# Side-chain replacements in a nanobody directed at a LiaF-like domain

Target, the cell wall-active antibiotics response LiaF-like C-terminal domain-containing protein of Sphaerimonospora thailandensis (possibly a single domain of it): MNGIPKKTGRFVWHPVGAVQIGDYAVSVGEGRLDLSDLALGPGARVRFNASVSVGQLTVIVPATARVEVHGYARLGEVKIGHRVEDGTGVRFDRVLEPEVTGTSDAPTIELHVRAGIGDVEVRPAA

Starting nanobody (VHH): QVQLVESGGGLVQAGDSLRVSCAGSGFTFIIKELGWFRQAPGKEREFVASINYFGNTDYADSVRGRFTISRDNAESMMYLQMNSLKPEDTAVYYCAAGKFRLPPETSEEEYRYWGQGTQVTVSS

Predicted complex (target, then binder):
């Protein structure tokens, strides 16, 4: 992995099913991971890892899921919902609760997002 | 959080040069995309120039070739060198900072942090 960037540019991913759950990475540039249409059954728990070495990363999460966000930036900004932390070695963990009430079986997304140099944003779908 | 303070505005005559500066604070200033916008009386704020982390630049057509944006990350400064100034350049000039972008961004809605502005007046 070291030495030669393999993914430079602007990348957009839109996972919808189980085979697309996993890891998403950009070496230099911009990544957008749109989970708003991800199909999850009641009580499901899945893990996504997303990273950018130099640049920015945006993750859109469904409003119907509980999202456990583990954010890290070596140098930069981590924004989760309306909360922002920035600096060096930023570690910012936050749970985004689902907007839907009246169900106890909301699915859970465990989301690990990392930037080397740059910005990470996790926000609910509009 | 990033804070931005402009300086260097003033009154000059057409054809003169002027350099405006933006002092940034906060650990992440050096990784932000930086830009200059301006607002003339009675007009909407418009894009002037931008510079990203890698030093790539973009300019509005009305200033291309006359204005030069630069950044000094060691001093947490951004500059706009304005040459061959025209009365049409009269405006309040704002520095702005936003997310890392590749290529540089021109839309003001993509900039999160803004300075208070510095007045540049070009008399004929």
């Amino acid at each position: 992995m070291n030495g030669i960037p393999k993914k430079t540019g602007r990348f957009v991913w839109h996972p919808v099913g189980a085979v697309q759950i996993g890891d998403y990475a950009v070496s230099v540039g911009e990544g957008r991971l749109d989970l708003s249409d991800l199909a999850l059954g009641p009580g499901a728990r899945v893990r996504f890892n997303a990273s950018v070495s130099v640049g920015q990363l945006t993750v859109i999460v469904p409003a119907t899921a509980r999202v456990e966000v583990h954010g890290y930036a070596r140098l930069g900004e981590v924004k989760i919902g309306h909360r922002v932390e920035d600096g060096t070695g930023v570690r910012f963990d936050r749970v985004l609760e689902p907007e839907v009430t009246g169900t106890s079986d909301a699915p859970t997304i465990e989301l690990h997002v990392r930037a080397g140099i740059g910005d990470v944003e996790v926000r609910p779908a509009a | 959080q990033v804070q931005l303070v402009e300086s260097g505005g003033g009154l000059v005559q057409a054809g003169d040069s002027l350099r405006v500066s933006c002092a940034g604070s906060g650990f992440t200033f050096i990784i932000k995309e930086l830009g200059w916008f301006r607002q003339a009386p009675g007009k909407e704020r418009e894009f002037v120039a931008s510079i990203n982390y890698f030093g790539n630049t973009d300019y509005a057509d009305s200033v291309r070739g006359r204005f030069t944006i630069s950044r000094d990350n060691a001093e947490s400064m951004m500059y706009l060198q304005m040459n061959s100034l025209k009365p049409e350049d009269t405006a309040v000039y704002y520095c702005a900072a936003g997310k890392f972008r590749l290529p540089p961004e021109t839309s003001e809605e993509e900039y999160r942090y803004w300075g208070q502005g510095t007045q540049v007046t070009v008399s004929s």

The site consisted mostly of strands, where the target's acidic E30, E77, D119 and E121 lay among glycines and the nonpolar L75 and I117. Target loops added V28, G29, V54 and G55. Residues are numbered sequentially along each chain, not by an antibody scheme.

All structures and effects on binding here are estimates from a structure prediction model, and none was measured. In each round a script altered the current lead, which at first was the starting nanobody.

## Round 1: F54->H

Per the model, binding moved downward after F54->H in CDR2. The binder's F54 had rested against target V28 and V54, whereas the variant could not be placed reliably. Histidine is smaller and more polar, and probably suited these valines less well.

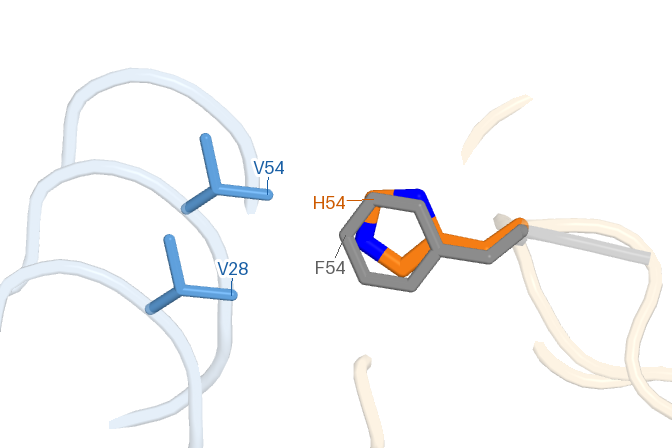
F54->H near target V28 and V54, with the variant laid onto the earlier pose and the old side chain gray, the new one orange and target residues blue. Dashes in these pictures mark polar contacts in a single prediction; the text counts only contacts that most of the models share.

## Round 2: R101->L

Predicted binding worsened with R101->L in CDR3. The arginine had formed a salt bridge with target E30, although it also lay near the positive R10. The leucine variant had no dependable pose, perhaps because the favorable pairing had outweighed that repulsion.

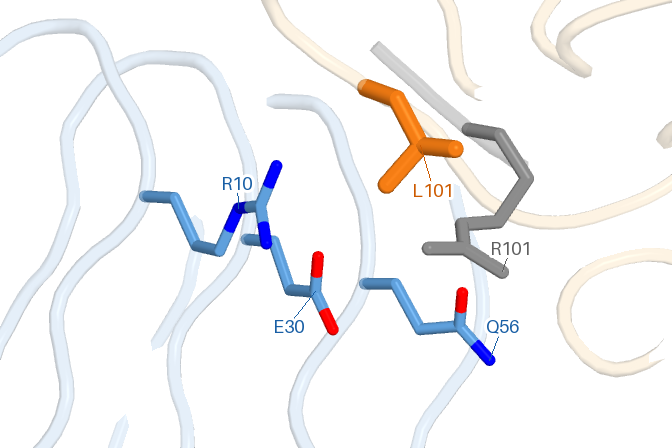
R101->L beside target R10, E30 and Q56.

## Round 3: K32->A, F54->G and R112->K

Together, K32->A, F54->G and R112->K reduced predicted binding. In CDR1, K32 had formed salt bridges with target E77 and D119. F54 had covered the target valines, and R112 in CDR3 had paired with E77 close to the target's K79. Alanine removed a charge and glycine a ring, while lysine conserved charge. The resulting pose was uncertain, and no single replacement could be blamed.

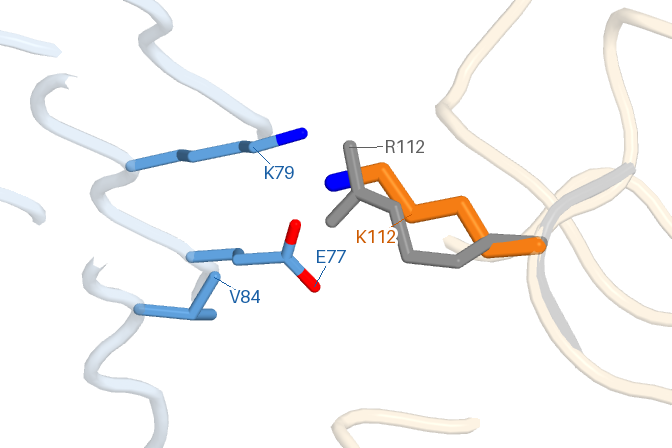
R112->K near target E77, K79 and V84, with the variant laid onto the earlier pose.

## Round 4: F100->Q

After F100->Q in CDR3, computed binding fell below that of the current lead. The ring had lain on target G29 and G55, and its backbone had hydrogen-bonded to Q56. The model did not settle on a pose for the variant. Glycines expose flat backbone, which a flexible, polar glutamine may cover poorly.

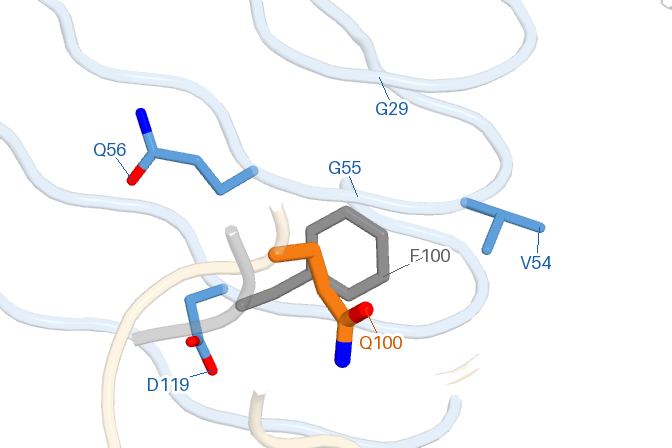
F100->Q with target G29, V54, G55, Q56 and D119.

## Round 5: F100->Y

Binding was also predicted to worsen with F100->Y. Tyrosine retained the ring that had covered target G29 and G55, yet the placement again became unreliable. Taken with glutamine, this suggested that the patch disfavored polar groups, even one added hydroxyl.

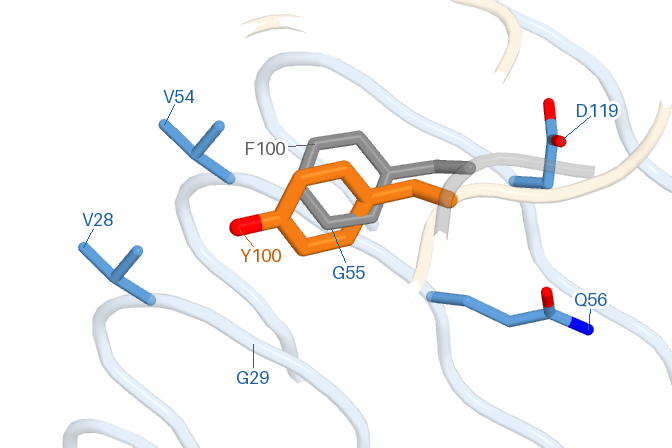
F100->Y with target V28, G29, V54, G55, Q56 and D119.

## Round 6: L102->I

The effect of L102->I in CDR3 was to reduce modelled binding, and the pose became doubtful. L102 had hydrogen-bonded to target E30 through its backbone, which isoleucine could also do. The contacts therefore did not explain the loss, though branching nearer the backbone might have strained the loop.

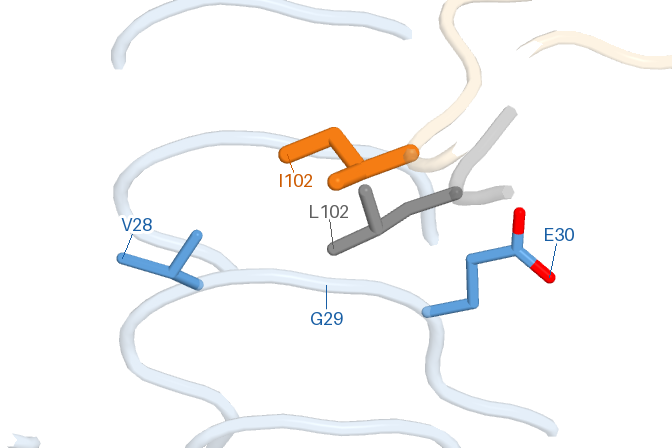
L102->I beside target V28, G29 and E30.

## Round 7: F27->K, K99->W and P103->Y

Per the model, binding rose sharply after F27->K, K99->W and P103->Y, and this variant became the current lead. In CDR3, K99 had touched target Q56 and paired with E121, close to the positive R123. W99 spread across Q56, E77, K79, D119 and E121 and hydrogen-bonded to E77.

In CDR1, F27 had rested on target G87, whereas K27 only grazed L75, G87 and T88. Neither residue at CDR3 position 103 made lasting contact. Binder L102 gained packing on target G9, while R101 lost both its salt bridge to E30 and its proximity to R10. The broad tryptophan ring was a plausible source of the gain, but it was never tested alone.

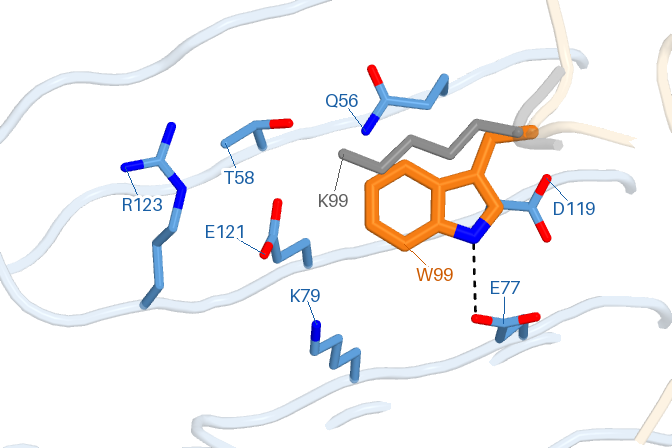
K99->W among target Q56, T58, E77, K79, D119, E121 and R123.

## Round 8: Y53->I

Predicted binding held about level with Y53->I in CDR2, and the replacement was not adopted. The tyrosine had only brushed target V54 and I117, and isoleucine made no persistent contact, although binder R101 recovered its salt bridge to E30. The ring apparently contributed little in this lead.

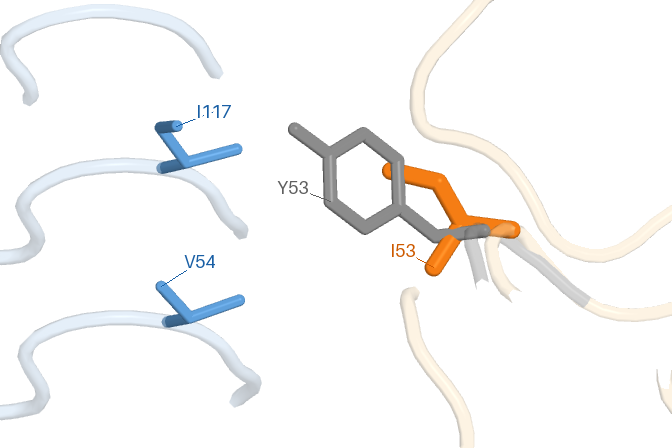
Y53->I near target V54 and I117.

## Round 9: Y113->L

Y113->L in CDR3 greatly reduced predicted binding. The tyrosine had hydrogen-bonded to target E77, which a leucine side chain cannot do, and L113 made no stable contact. Binder W99 also lost its hydrogen bond and packing with E77, suggesting that Y113 helped organize the interactions around this glutamate.

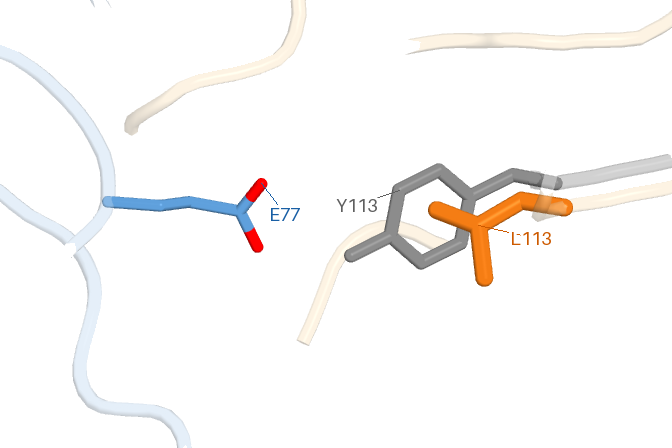
Y113->L beside target E77.

## Round 10: K32->L

Relative to the current lead, modelled binding dropped steeply after K32->L. The lysine had bridged target E77 and D119, and the variant had no credible pose. Leucine presumably left both carboxylates facing a hydrocarbon in place of a countercharge.

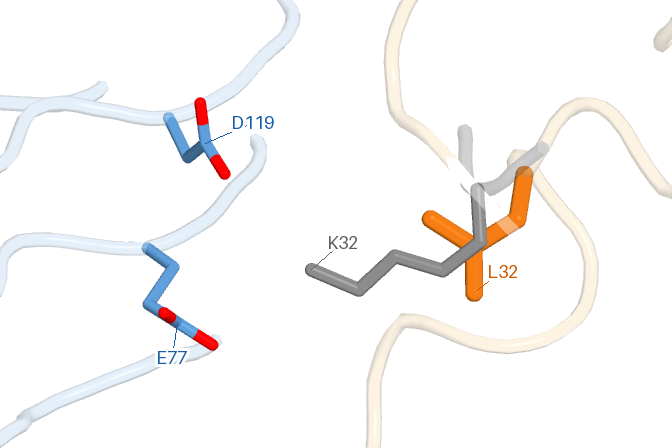
K32->L facing target E77 and D119.

## Round 11: R101->D

Computed binding worsened with R101->D. In this lead the arginine only skimmed target E30 and Q56. Aspartate formed a salt bridge with target R10, as did binder E105, but brought negative charge close to E30. Binder W99 gained packing on V120 and F100 a backbone hydrogen bond to Q56, while L102 lost its backbone bond to E30.

As with leucine, the loss suggested that positive charge suited the neighborhood of E30, even without a steady salt bridge.

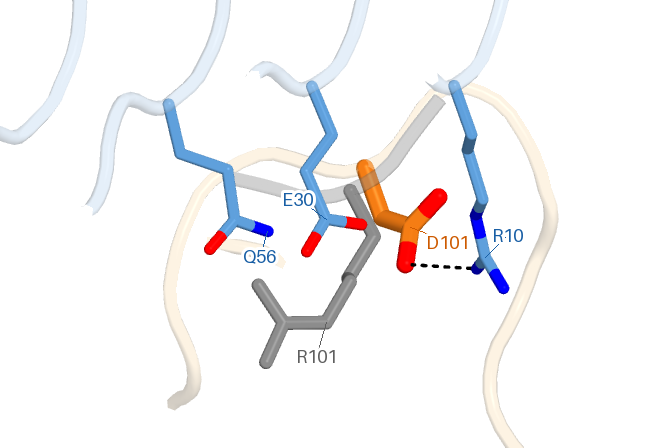
R101->D beside target R10, E30 and Q56.

## Round 12: I31->Y

I31->Y in CDR1 boosted predicted binding greatly and was carried into the current lead. Isoleucine had packed against target L75, I117 and G118. Tyrosine kept those contacts, extended to G76 and D119, and hydrogen-bonded to D119 and to the backbone of E77 and G118. It probably suited this patch by covering nonpolar surface while reaching polar partners unavailable to isoleucine.

Elsewhere, binder W99 gained packing on target V120 but lost it on E77, and T28 released D86. F100 gained a backbone hydrogen bond to Q56, and R101 paired with E30 again.

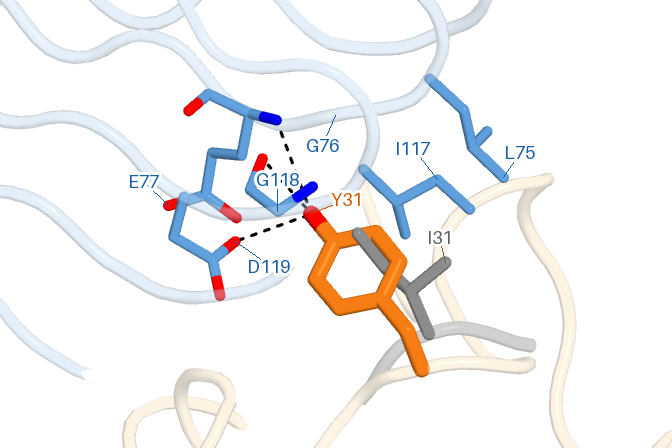
I31->Y with target L75, G76, E77, I117, G118 and D119.

## Round 13: K32->R

Per the model, binding declined sharply after K32->R. Arginine preserved the salt bridges to target E77 and D119, but the pose shifted. Binder I30 left target L75, and Y31 lost its packing on G76 and its hydrogen bond to the E77 backbone. New packing of K27 on D86 and G87, and of W99 on L75, did not compensate.

Together with the leucine result, this implied that the position needed both positive charge and the slimmer shape of lysine.

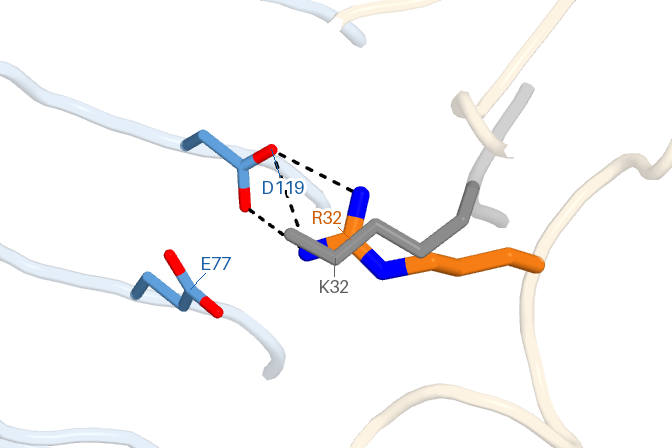
K32->R facing target E77 and D119.

## Round 14: E33->L

Predicted binding improved with E33->L in CDR1, which joined the current lead. Neither side chain touched the target consistently. Binder W99 gained packing on target K79 and lost it on V120, F100 exchanged its backbone hydrogen bond to Q56 for packing, and R101 lost its salt bridge to E30.

These changes offered no clear explanation. Removing a negative charge near an acidic site, or stabilizing the binder's loops, might have helped indirectly.

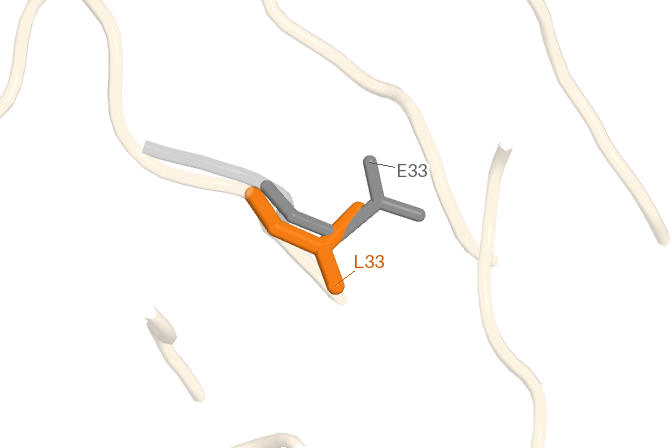
E33->L, with no target residue close enough to be drawn.

## Round 15: Y53->R

Y53->R severely reduced modelled binding. In this lead the tyrosine rested on target V54, and the arginine variant could not be positioned with confidence. Since isoleucine had been tolerated in an earlier lead, the likelier problem was a charge beside nonpolar surface, rather than loss of the ring.

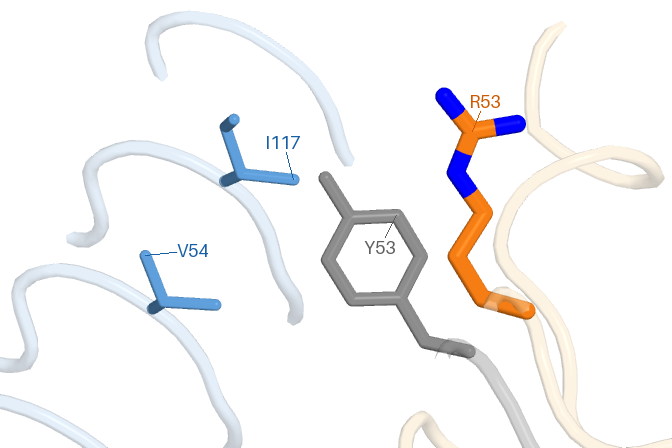
Y53->R near target V54 and I117.

## Final design

The best design was the lead from round 14, carrying F27->K, I31->Y, E33->L, K99->W and P103->Y. Its interface was modelled with confidence, and it was predicted to bind far better than the start.

Final nanobody: QVQLVESGGGLVQAGDSLRVSCAGSGKTFIYKLLGWFRQAPGKEREFVASINYFGNTDYADSVRGRFTISRDNAESMMYLQMNSLKPEDTAVYYCAAGWFRLYPETSEEEYRYWGQGTQVTVSS

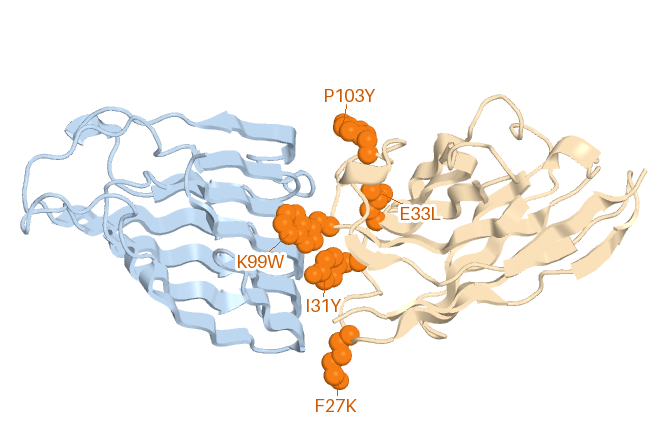
The final complex, with the target pale blue, the binder pale orange and side chains that differ from the start as orange spheres.

## What the predictions favored

The predictions favored an interface centered on target E77 and D119. Binder position 32 needed lysine to pair with both, position 31 did best with a tyrosine that combined packing and hydrogen bonding, and Y113 supplied a further hydrogen bond to E77. W99 covered the adjoining strands, although its benefit was seen only alongside K27 and Y103.

Toward the target's loops, the model preferred phenylalanine at binder position 100, over G29 and G55, and at position 54, against V28. Position 53 accepted tyrosine or isoleucine. Arginine at 101 and leucine at 102 fared best near target E30, and leucine was preferred to glutamate at 33 despite making no steady contact.

The predictions argued against removing the binder's partners for E77, adding polarity at 54 or 100, putting arginine at 53 and losing the positive charge at 101. Chemical similarity was no safeguard, since K32->R, F100->Y and L102->I all lowered predicted binding.